The surface covered by this nanobody was a mostly helical patch on a TIGR02301 family protein from Bosea. Valines, alanines and glycines made up much of it, with polar and charged residues beside them and in the adjoining loops. Every structure and outcome described here came from a computational prediction of the interface, and none was measured at the bench.

Target sequence: MRLAIVIAFALASPALAQTQTQQNVMTHIARVVALSNKCAALKPNNMILGILMRQHGINLERQPYSDFVVGKGGEYAREIAPLDTAAACAMGRKLYGKAGEKVPDLLRD

Starting nanobody: QVQLVETGGGLVQPGGSLRLSCTASGFFFRFFSTTWYRQAPGKQRELVAVIDPFLGTTNYTDSVRGRFTISRDNTKNMVYLQMNSLKPEDTAVYYCNVRGSDSWGQGTQVTVSS

Modelled complex:
Amino acid sequence: MRLAIVIAFALASPALAQTQTQQNVMTHIARVVALSNKCAALKPNNMILGILMRQHGINLERQPYSDFVVGKGGEYAREIAPLDTAAACAMGRKLYGKAGEKVPDLLRD
Amino acid sequence: QVQLVETGGGLVQPGGSLRLSCTASGFFFRFFSTTWYRQAPGKQRELVAVIDPFLGTTNYTDSVRGRFTISRDNTKNMVYLQMNSLKPEDTAVYYCNVRGSDSWGQGTQVTVSS
């Protein structure tokens, strides 16, 4: 029996691998950061962000987490660059404010 | 936790130059915009210059545009303010801050006088 060996376990590079869940969380962190940089009225909720990072094993002081957030942050910063400040603030509140549609309470007025 | 240290202030004659440095610790330095502020005695703290870490975009208050240059060194986690053509009205304590930080450093005094 020659099975085309299901390299279903195709090895991810262990030292640099990230789970899809970690990538999703870091994408939201990157968007929160980019929105905060464009809207001075909105500040990151550092306590909730810290909890999220610990829960998912994310350390933004280390790779690959740091570079992932920089890359996604830059992507999103380019996407929202055409918005004026008022529109960016409204978006930040809608997506990440106290009742935020994406992740509640990651941005505070 | 972000810790901010400003250095490079001093006494200089009108027309002179100084280079201020901002060193921050903590993971927010890499991801958040850095702003230089200044505060003269009896006045409110005012924005001087800002640099965005993702796009490298800079902006300046009108009174310093063309004379001051903000820049970053990502490998050293440092932000600089190059101040040229200094005037007596630039006399102030200069502070840097990172978007998302609730704390301030002690600042660095810049005095422009004959």
């Amino acid at each position: 029996m020659r099975l085309a060996i299901v390299i279903a376990f195709a090895l991810a590079s262990p030292a640099l691998a990230q789970t899809q869940t970690q990538q999703n969380v870091m994408t939201h962190i990157a968007r929160v950061v980019a929105l905060s940089n464009k809207c001075a009225a909105l500040k990151p909720n550092n306590m909730i962000l810290g909890i999220l990072m610990r829960q998912h094993g994310i350390n933004l002081e280390r790779q690959p987490y740091s570079d992932f957030v920089v890359g996604k942050g830059g992507e999103y910063a380019r996407e929202i660059a055409p918005l004026d400040t008022a529109a960016a603030c409204a978006m930040g509140r809608k997506l990440y404010g106290k009742a935020g549609e994406k992740v509640p309470d990651l941005l505070r007025d | 936790q972000v810790q901010l240290v400003e250095t490079g202030g001093g006494l200089v004659q009108p027309g002179g130059s100084l280079r201020l440095s901002c060193t921050a610790s903590g993971f927010f330095f890499r991801f958040f915009s850095t702003t230089w502020y200044r505060q003269a005695p009896g006045k409110q703290r005012e924005l001087v210059a800002v640099i965005d870490p993702f796009l490298g975009t800079t902006n300046y208050t009108d009174s310093v545009r063309g004379r001051f240059t903000i820049s970053r060194d990502n490998t050293k986690n440092m932000v600089y303010l190059q101040m040229n053509s200094l005037k007596p009205e630039d006399t102030a304590v200069y502070y840097c801050n990172v978007r998302g930080s609730d704390s301030w450093g002690q600042g660095t005094q810049v005095t422009v006088s004959s």

Residues are numbered sequentially along each chain, not by an antibody scheme. At the start, the binder's CDR1 met the target through Phe27, Arg30, Phe31, Phe32 and Ser33. CDR2 added Phe54 and Leu55, and CDR3 added Arg99. Each trial was made on the best design so far and compared with it.

The first trial was p.Ser33Thr in CDR1, where the serine lay against target Asn37 and hydrogen-bonded to it through its own backbone. Predicted binding was essentially unchanged, and the serine stayed. Threonine kept those contacts and added a side-chain hydrogen bond to Asn37. Elsewhere, binder Leu55 gained target Arg78 while binder Phe54 lost target Val70, so the gains and losses may have cancelled.

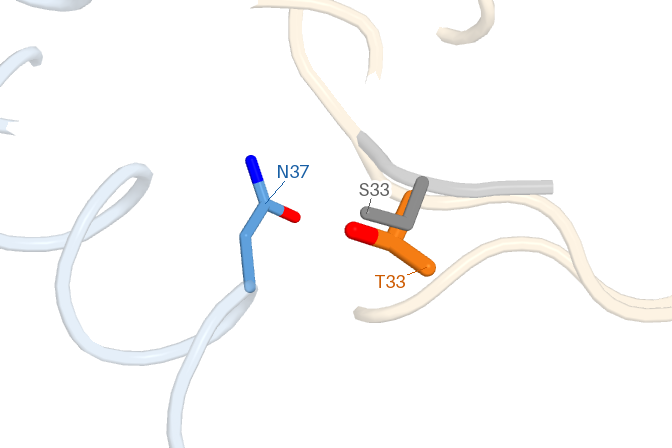
The p.Ser33Thr mutation beside target Asn37, with the old side chain in gray, the new one in orange and the target in blue. The close-ups each come from a single predicted structure, whose polar contacts are dashed; the text follows the consensus of the predictions, so the two can differ.

Next, p.Ser33Asp placed an acid at the same site against target Asn37. Computed binding went down sharply. Aspartate retained the serine's contacts and binder Leu55 reached target Arg78, but binder Arg30 lost its salt bridge to target Asp67. A plausible cost was pulling a carboxylate partly out of water without a positive partner.

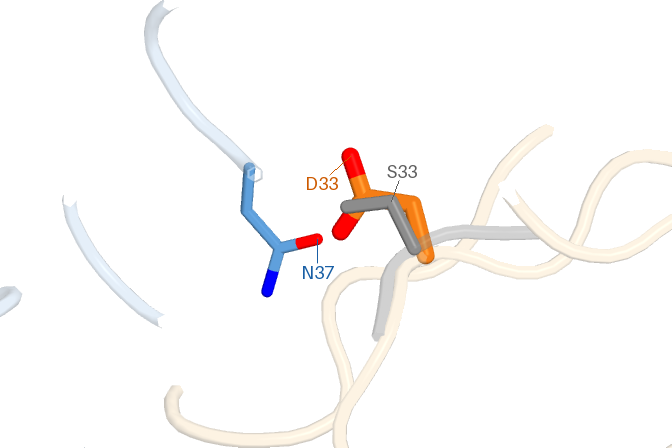
The p.Ser33Asp mutation beside target Asn37.

In p.Phe28Met + p.Phe32Trp, two CDR1 aromatics changed. Phe28 had no consistent contact with the target, whereas Phe32 rested on target Val33 and Pro44. The variant was predicted to bind better and became the best design so far. Met28 also made no lasting contact, and Trp32 kept the same partners. The larger indole may have covered them more fully, although neither mutation was tested alone.

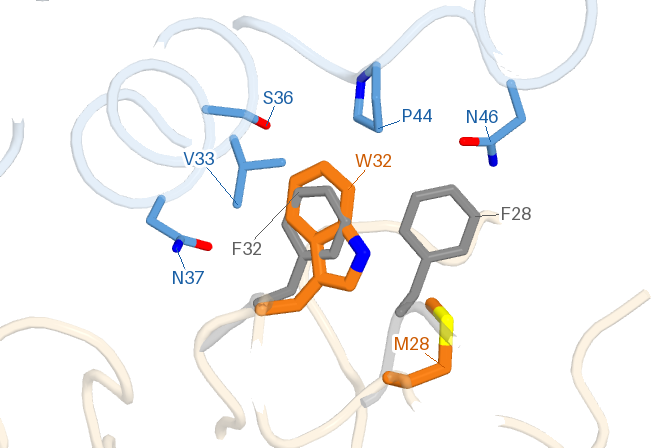
The p.Phe28Met + p.Phe32Trp pair with target Val33, Ser36, Asn37, Pro44 and Asn46.

The trial p.Phe54Tyr + p.Gly100Tyr altered CDR2 and CDR3. Phe54 lay across target Val33, Ala34, Gly73, Gly74 and Ala77, and the backbone of Gly100 hydrogen-bonded to target Asn46. Predicted binding was reduced. Tyr54 gained target Val70 but left Val33 and Ala34, while Tyr100 kept the backbone bond and leaned on Asn46. The added hydroxyl at position 54 may have suited that nonpolar patch poorly, though either tyrosine could have been responsible.

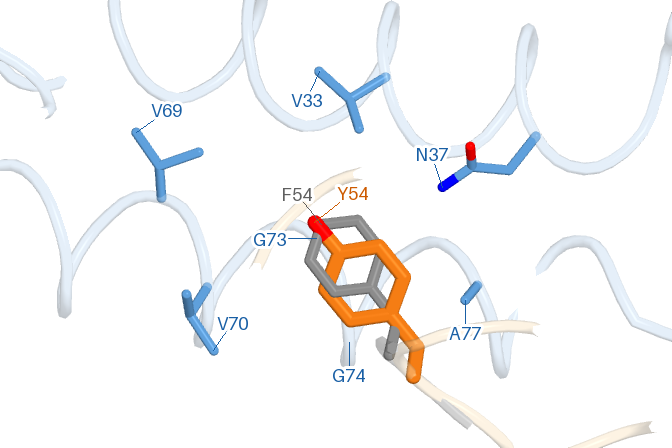
The p.Phe54Tyr mutation among target Val33, Val70, Gly73, Gly74 and Ala77.

With p.Asp52Lys, the charge was reversed at a CDR2 residue that only grazed target Asn37. This design was predicted to bind far worse. Lysine found no stable partner. Binder Met28 replaced Phe27 against target Glu61, and binder Pro53 settled on target Asn37. These small shifts did not explain the loss; perhaps the aspartate helped shape its own loop.

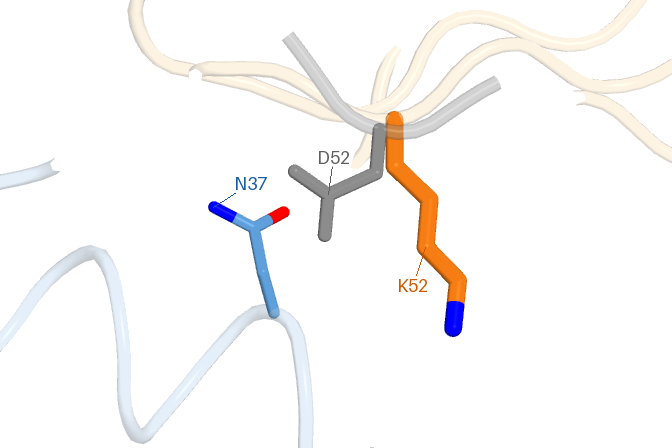
The p.Asp52Lys mutation near target Asn37.

Then came p.Met28Pro + p.Arg99Gly. Met28 had no regular target partner, while Arg99 in CDR3 pressed on target Ala40 and hydrogen-bonded to its backbone. Computed binding fell steeply, and the nanobody could not be placed reliably enough to read new contacts. Glycine removed the arginine side chain and proline restricted the CDR1 backbone, either of which might have unsettled the interface.

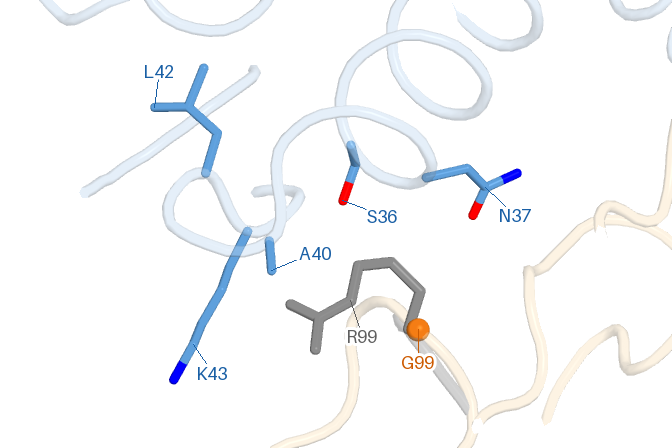
The p.Arg99Gly mutation with target Ser36, Asn37, Ala40, Leu42 and Lys43.

The next trial was p.Arg30Asn + p.Gly100Ile. Arg30 in CDR1 formed a salt bridge with target Asp67, hydrogen-bonded to Ser66 and lay against Ser66 and Val70; Gly100 made its backbone bond to target Asn46. Predicted binding was greatly reduced. The shorter Asn30 merely brushed Val70, whereas Ile100 kept the backbone bond and rested on target Pro44 and Asn46. The lost arginine contacts and strain from a branched residue replacing glycine were both possible causes, which this trial could not separate.

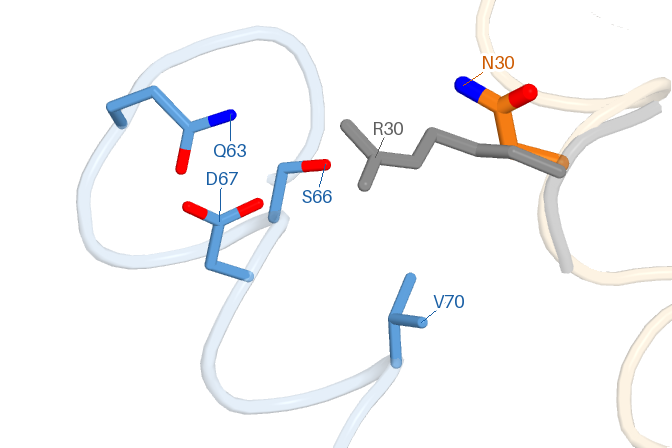
The p.Arg30Asn mutation facing target Gln63, Ser66, Asp67 and Val70.

Both sites in p.Gly26Val + p.Asp52Glu made only faint contact, Gly26 in CDR1 with target Glu61 and Asp52 with target Asn37. Computed binding went down. Val26 had no persistent contact, and Glu52 skimmed target Asn37 and Ala77. Binder Phe27 and Met28 gained target Met53 and Leu60, respectively, but binder Arg30 lost target Asp67 and Val70, and binder Arg99 approached the like charge of target Lys43. Extra bulk at either site may have nudged the loops into a poorer fit.

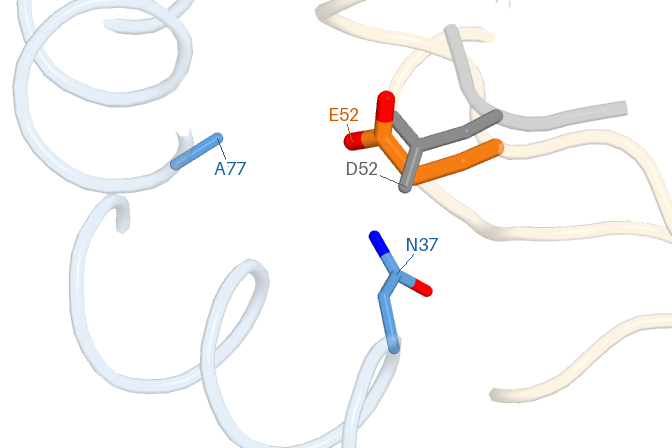
The p.Asp52Glu mutation near target Asn37 and Ala77.

On its own, p.Arg99Met replaced the arginine that touched target Ala40 and bonded to its backbone. The result was a large reduction in predicted binding. Methionine still lay on Ala40 but could not donate the hydrogen bond, and binder Gly100 lost its bond to target Asn46. This suggested that CDR3 relied on the polar tip of arginine, for which a long nonpolar chain was no substitute.

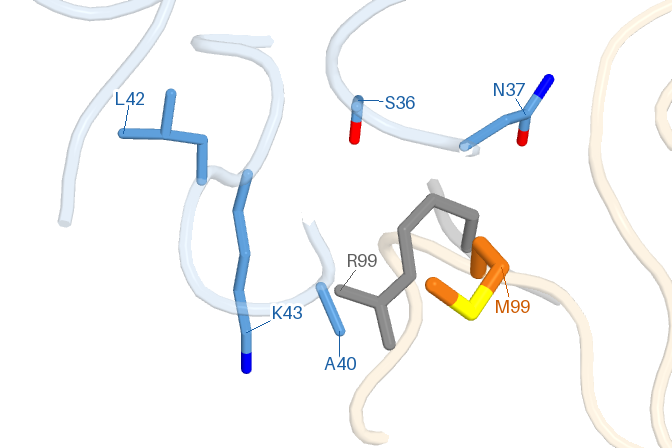
The p.Arg99Met mutation with target Ser36, Asn37, Ala40, Leu42 and Lys43.

In p.Phe54Met + p.Gly100Arg, long flexible side chains replaced the ring spanning target Val33, Ala34, Gly73, Gly74 and Ala77 and the glycine bonded to target Asn46. The pair was predicted to bind much worse. Met54 reached only target Val33, Val69 and Gly73, and Arg100 lost the bond, just grazing target Ala40. Binder Phe27 traded target Glu61 for Met53, and binder Arg30 left target Asp67 and Val70. Methionine probably covered the glycine-rich surface less well than a flat ring, but Arg100 may have contributed too.

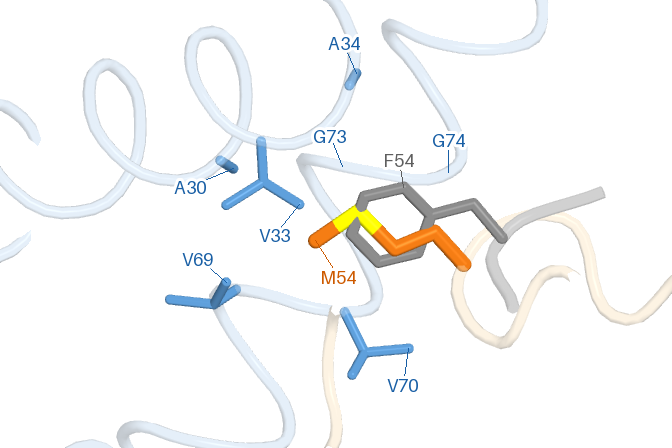
The p.Phe54Met mutation among target Val33, Ala34, Val69, Gly73 and Gly74.

The mutation p.Ser33Asn put an amide in place of the CDR1 serine that lay on target Asn37 and bonded to it through the binder's main chain. Computed binding went up, making this the best design so far. Asn33 kept those contacts and added a hydrogen bond to the backbone of Asn37. Binder Phe27 also reached target Ser66, and binder Arg99 bonded to target Ser36. The amide likely worked because it reaches farther than serine or threonine and, unlike aspartate, is a neutral hydrogen-bond donor.

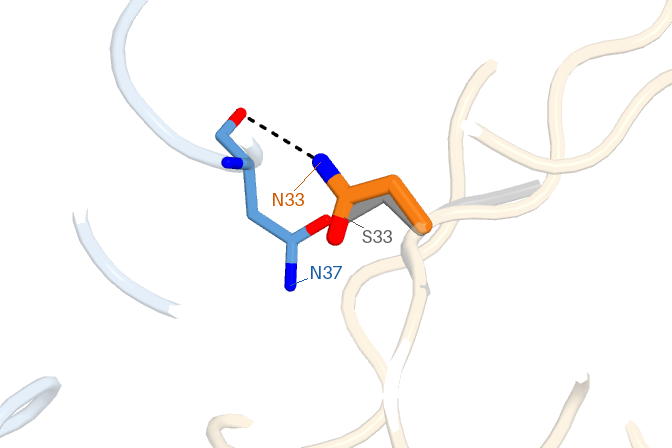
The p.Ser33Asn mutation beside target Asn37.

Two rings were exchanged in p.Phe31His + p.Phe54Leu. Phe31 in CDR1 nestled among target Leu60, Ser66, Val69 and Val70, with its backbone bonded to Asn37, and Phe54 covered its usual patch, here including target Val70. Predicted binding was sharply reduced. His31 hydrogen-bonded to Ser66 but lost Val70 and the Asn37 bond, while Leu54 no longer reached target Gly74 or Ala77. Among other shifts, binder Arg30 lost target Asp67 and Val70. The new polar bonds apparently could not offset the poorer nonpolar coverage, though each mutation's share was unknown.

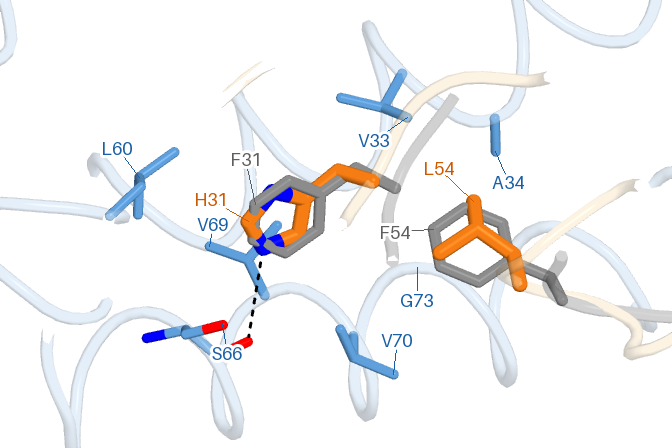
The p.Phe31His + p.Phe54Leu pair with target Val33, Ala34, Leu60, Ser66, Val69, Val70 and Gly73.

The trial p.Trp32Phe + p.Asn33Asp changed CDR1 neighbours, the tryptophan on target Val33 and Pro44 and the asparagine bonded to target Asn37. Computed binding dropped a long way. Phe32 kept the same partners, but Asp33 lost the side-chain bond to the target backbone. Binder Arg99 gained a bond to that backbone at Asn37, while binder Phe27 left target Glu61 and Ser66 and binder Arg30 lost its salt bridge. Aspartate was the likelier cause, given its earlier effect alone, although the smaller ring may have added to it.

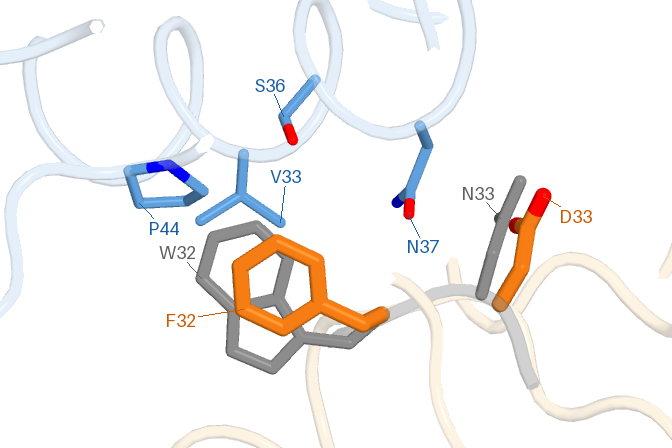
The p.Trp32Phe + p.Asn33Asp pair with target Val33, Ser36, Asn37 and Pro44.

In CDR3, p.Gly100Asn + p.Ser101Asn replaced the glycine whose backbone bonded to target Asn46 and a serine with no sustained target contact. Predicted binding improved, and both mutations were carried forward. Asn100 lay against target Pro44 and hydrogen-bonded to Asn46 through its side chain. Asn101 found no regular partner, and binder Arg99 stopped leaning on target Ser36. A compact amide may have suited this partly polar edge, but an indirect effect of Asn101 could not be excluded.

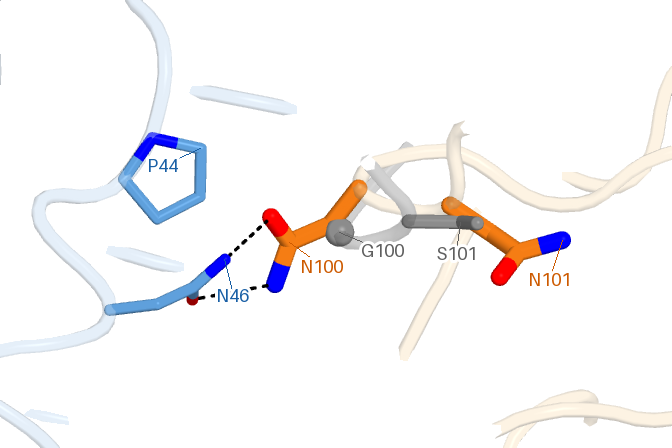
The p.Gly100Asn + p.Ser101Asn pair with target Pro44 and Asn46.

Next, p.Arg30Asn was tried alone, removing the arginine that paired with target Asp67, bonded to Ser66 and touched Val70. Computed binding stayed about level, and the arginine was retained. Asn30 made only glancing contact with Ser66 and Val70. The salt bridge therefore seemed to add little, perhaps because water competes well for surface charges. That pointed toward Ile100 in the earlier pairing, although the surrounding design had since changed.

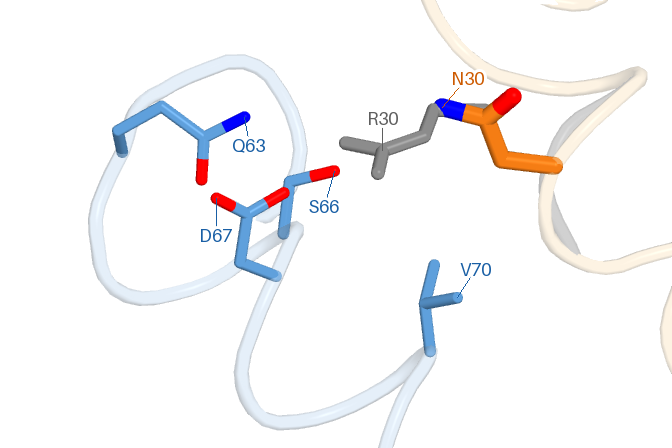
The p.Arg30Asn mutation beside target Gln63, Ser66, Asp67 and Val70.

With p.Phe31His + p.Pro53Asp, polar residues replaced the ring among target Leu60, Ser66, Val69 and Val70 and a CDR2 proline that lightly touched target Asn37. The variant was predicted to bind far worse. No dependable arrangement of the complex emerged, so contacts offered no explanation. Histidine may have weakened the nonpolar fit, or losing proline may have loosened CDR2.

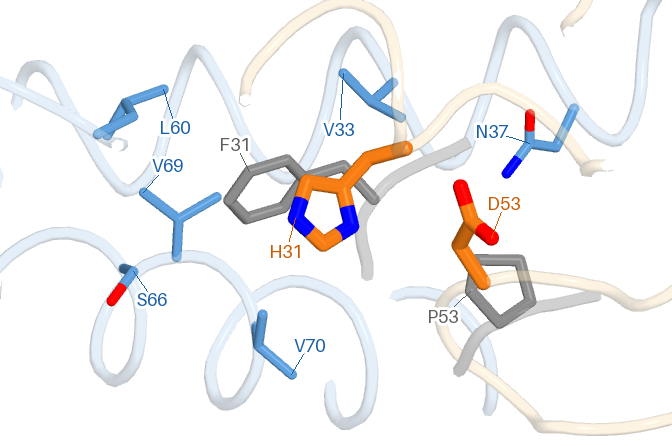
The p.Phe31His + p.Pro53Asp pair with target Val33, Asn37, Leu60, Ser66, Val69 and Val70.

The trial p.Phe27Leu + p.Asn33Asp altered a CDR1 ring lying on target Glu61 and Ser66, along with the asparagine bonded to target Asn37. Computed binding went down. Leu27 kept Glu61 but not Ser66, and Asp33 again lacked the side-chain bond to the backbone of Asn37. The loss fitted the other aspartate results at this position, leaving the effect of leucine uncertain.

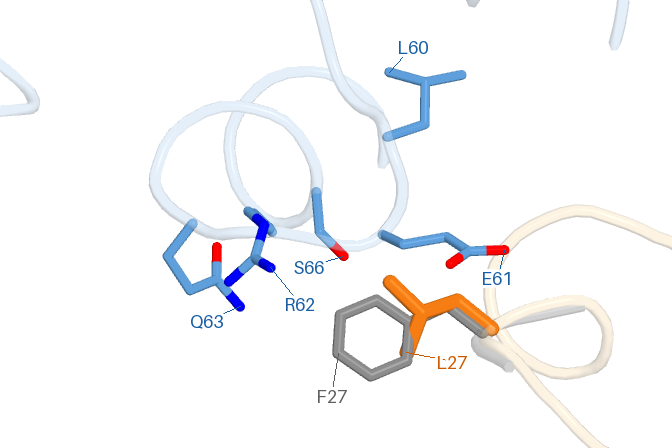
The p.Phe27Leu mutation with target Leu60, Glu61, Arg62, Gln63 and Ser66.

The best design overall carried p.Phe28Met + p.Phe32Trp + p.Ser33Asn + p.Gly100Asn + p.Ser101Asn. It was predicted to bind far better than the starting nanobody, and its interface was modelled with confidence.

Final nanobody: QVQLVETGGGLVQPGGSLRLSCTASGFMFRFWNTTWYRQAPGKQRELVAVIDPFLGTTNYTDSVRGRFTISRDNTKNMVYLQMNSLKPEDTAVYYCNVRNNDSWGQGTQVTVSS

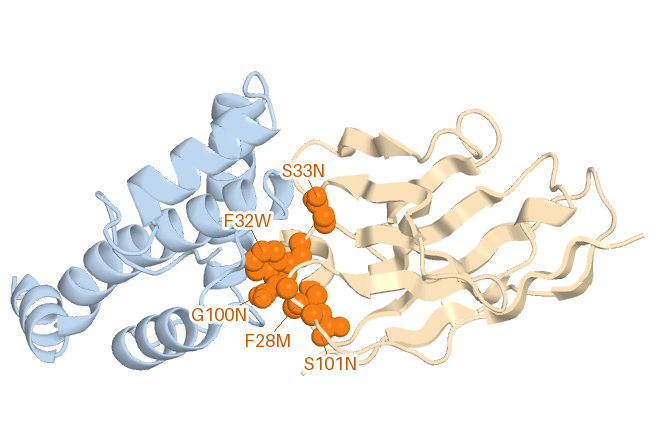
The final complex, with the target in pale blue, the binder in pale orange and the side chains that differ from the start as orange spheres.

Against this target, the predictions favored aromatic rings on the nonpolar surface. Binder Phe31 sat among target Leu60, Val69 and Val70, binder Trp32 on target Val33 and Pro44, and binder Phe54 across the small residues around target Gly73. These positions were only ever changed in pairs, so their individual preferences remained inferences.

The clearest evidence favored side chains that donate hydrogen bonds to the target's backbone: a neutral asparagine at binder position 33, facing target Asn37, and arginine at binder position 99, which in the final design reached target Ser36, Ala40 and Leu42. Asparagine at binder position 100, introduced with Asn101, appeared to suit target Pro44 and Asn46. Binder Asp52 seemed worth keeping despite its slight contact, whereas the salt bridge of binder Arg30 looked dispensable.

The predictions disfavored aspartate at binder position 33, lysine at 52 and loss of the arginine at 99. Less certainly, because these came only in paired mutations, they also disfavored histidine at 31, replacing the phenylalanine at 54, and bulky side chains at 100.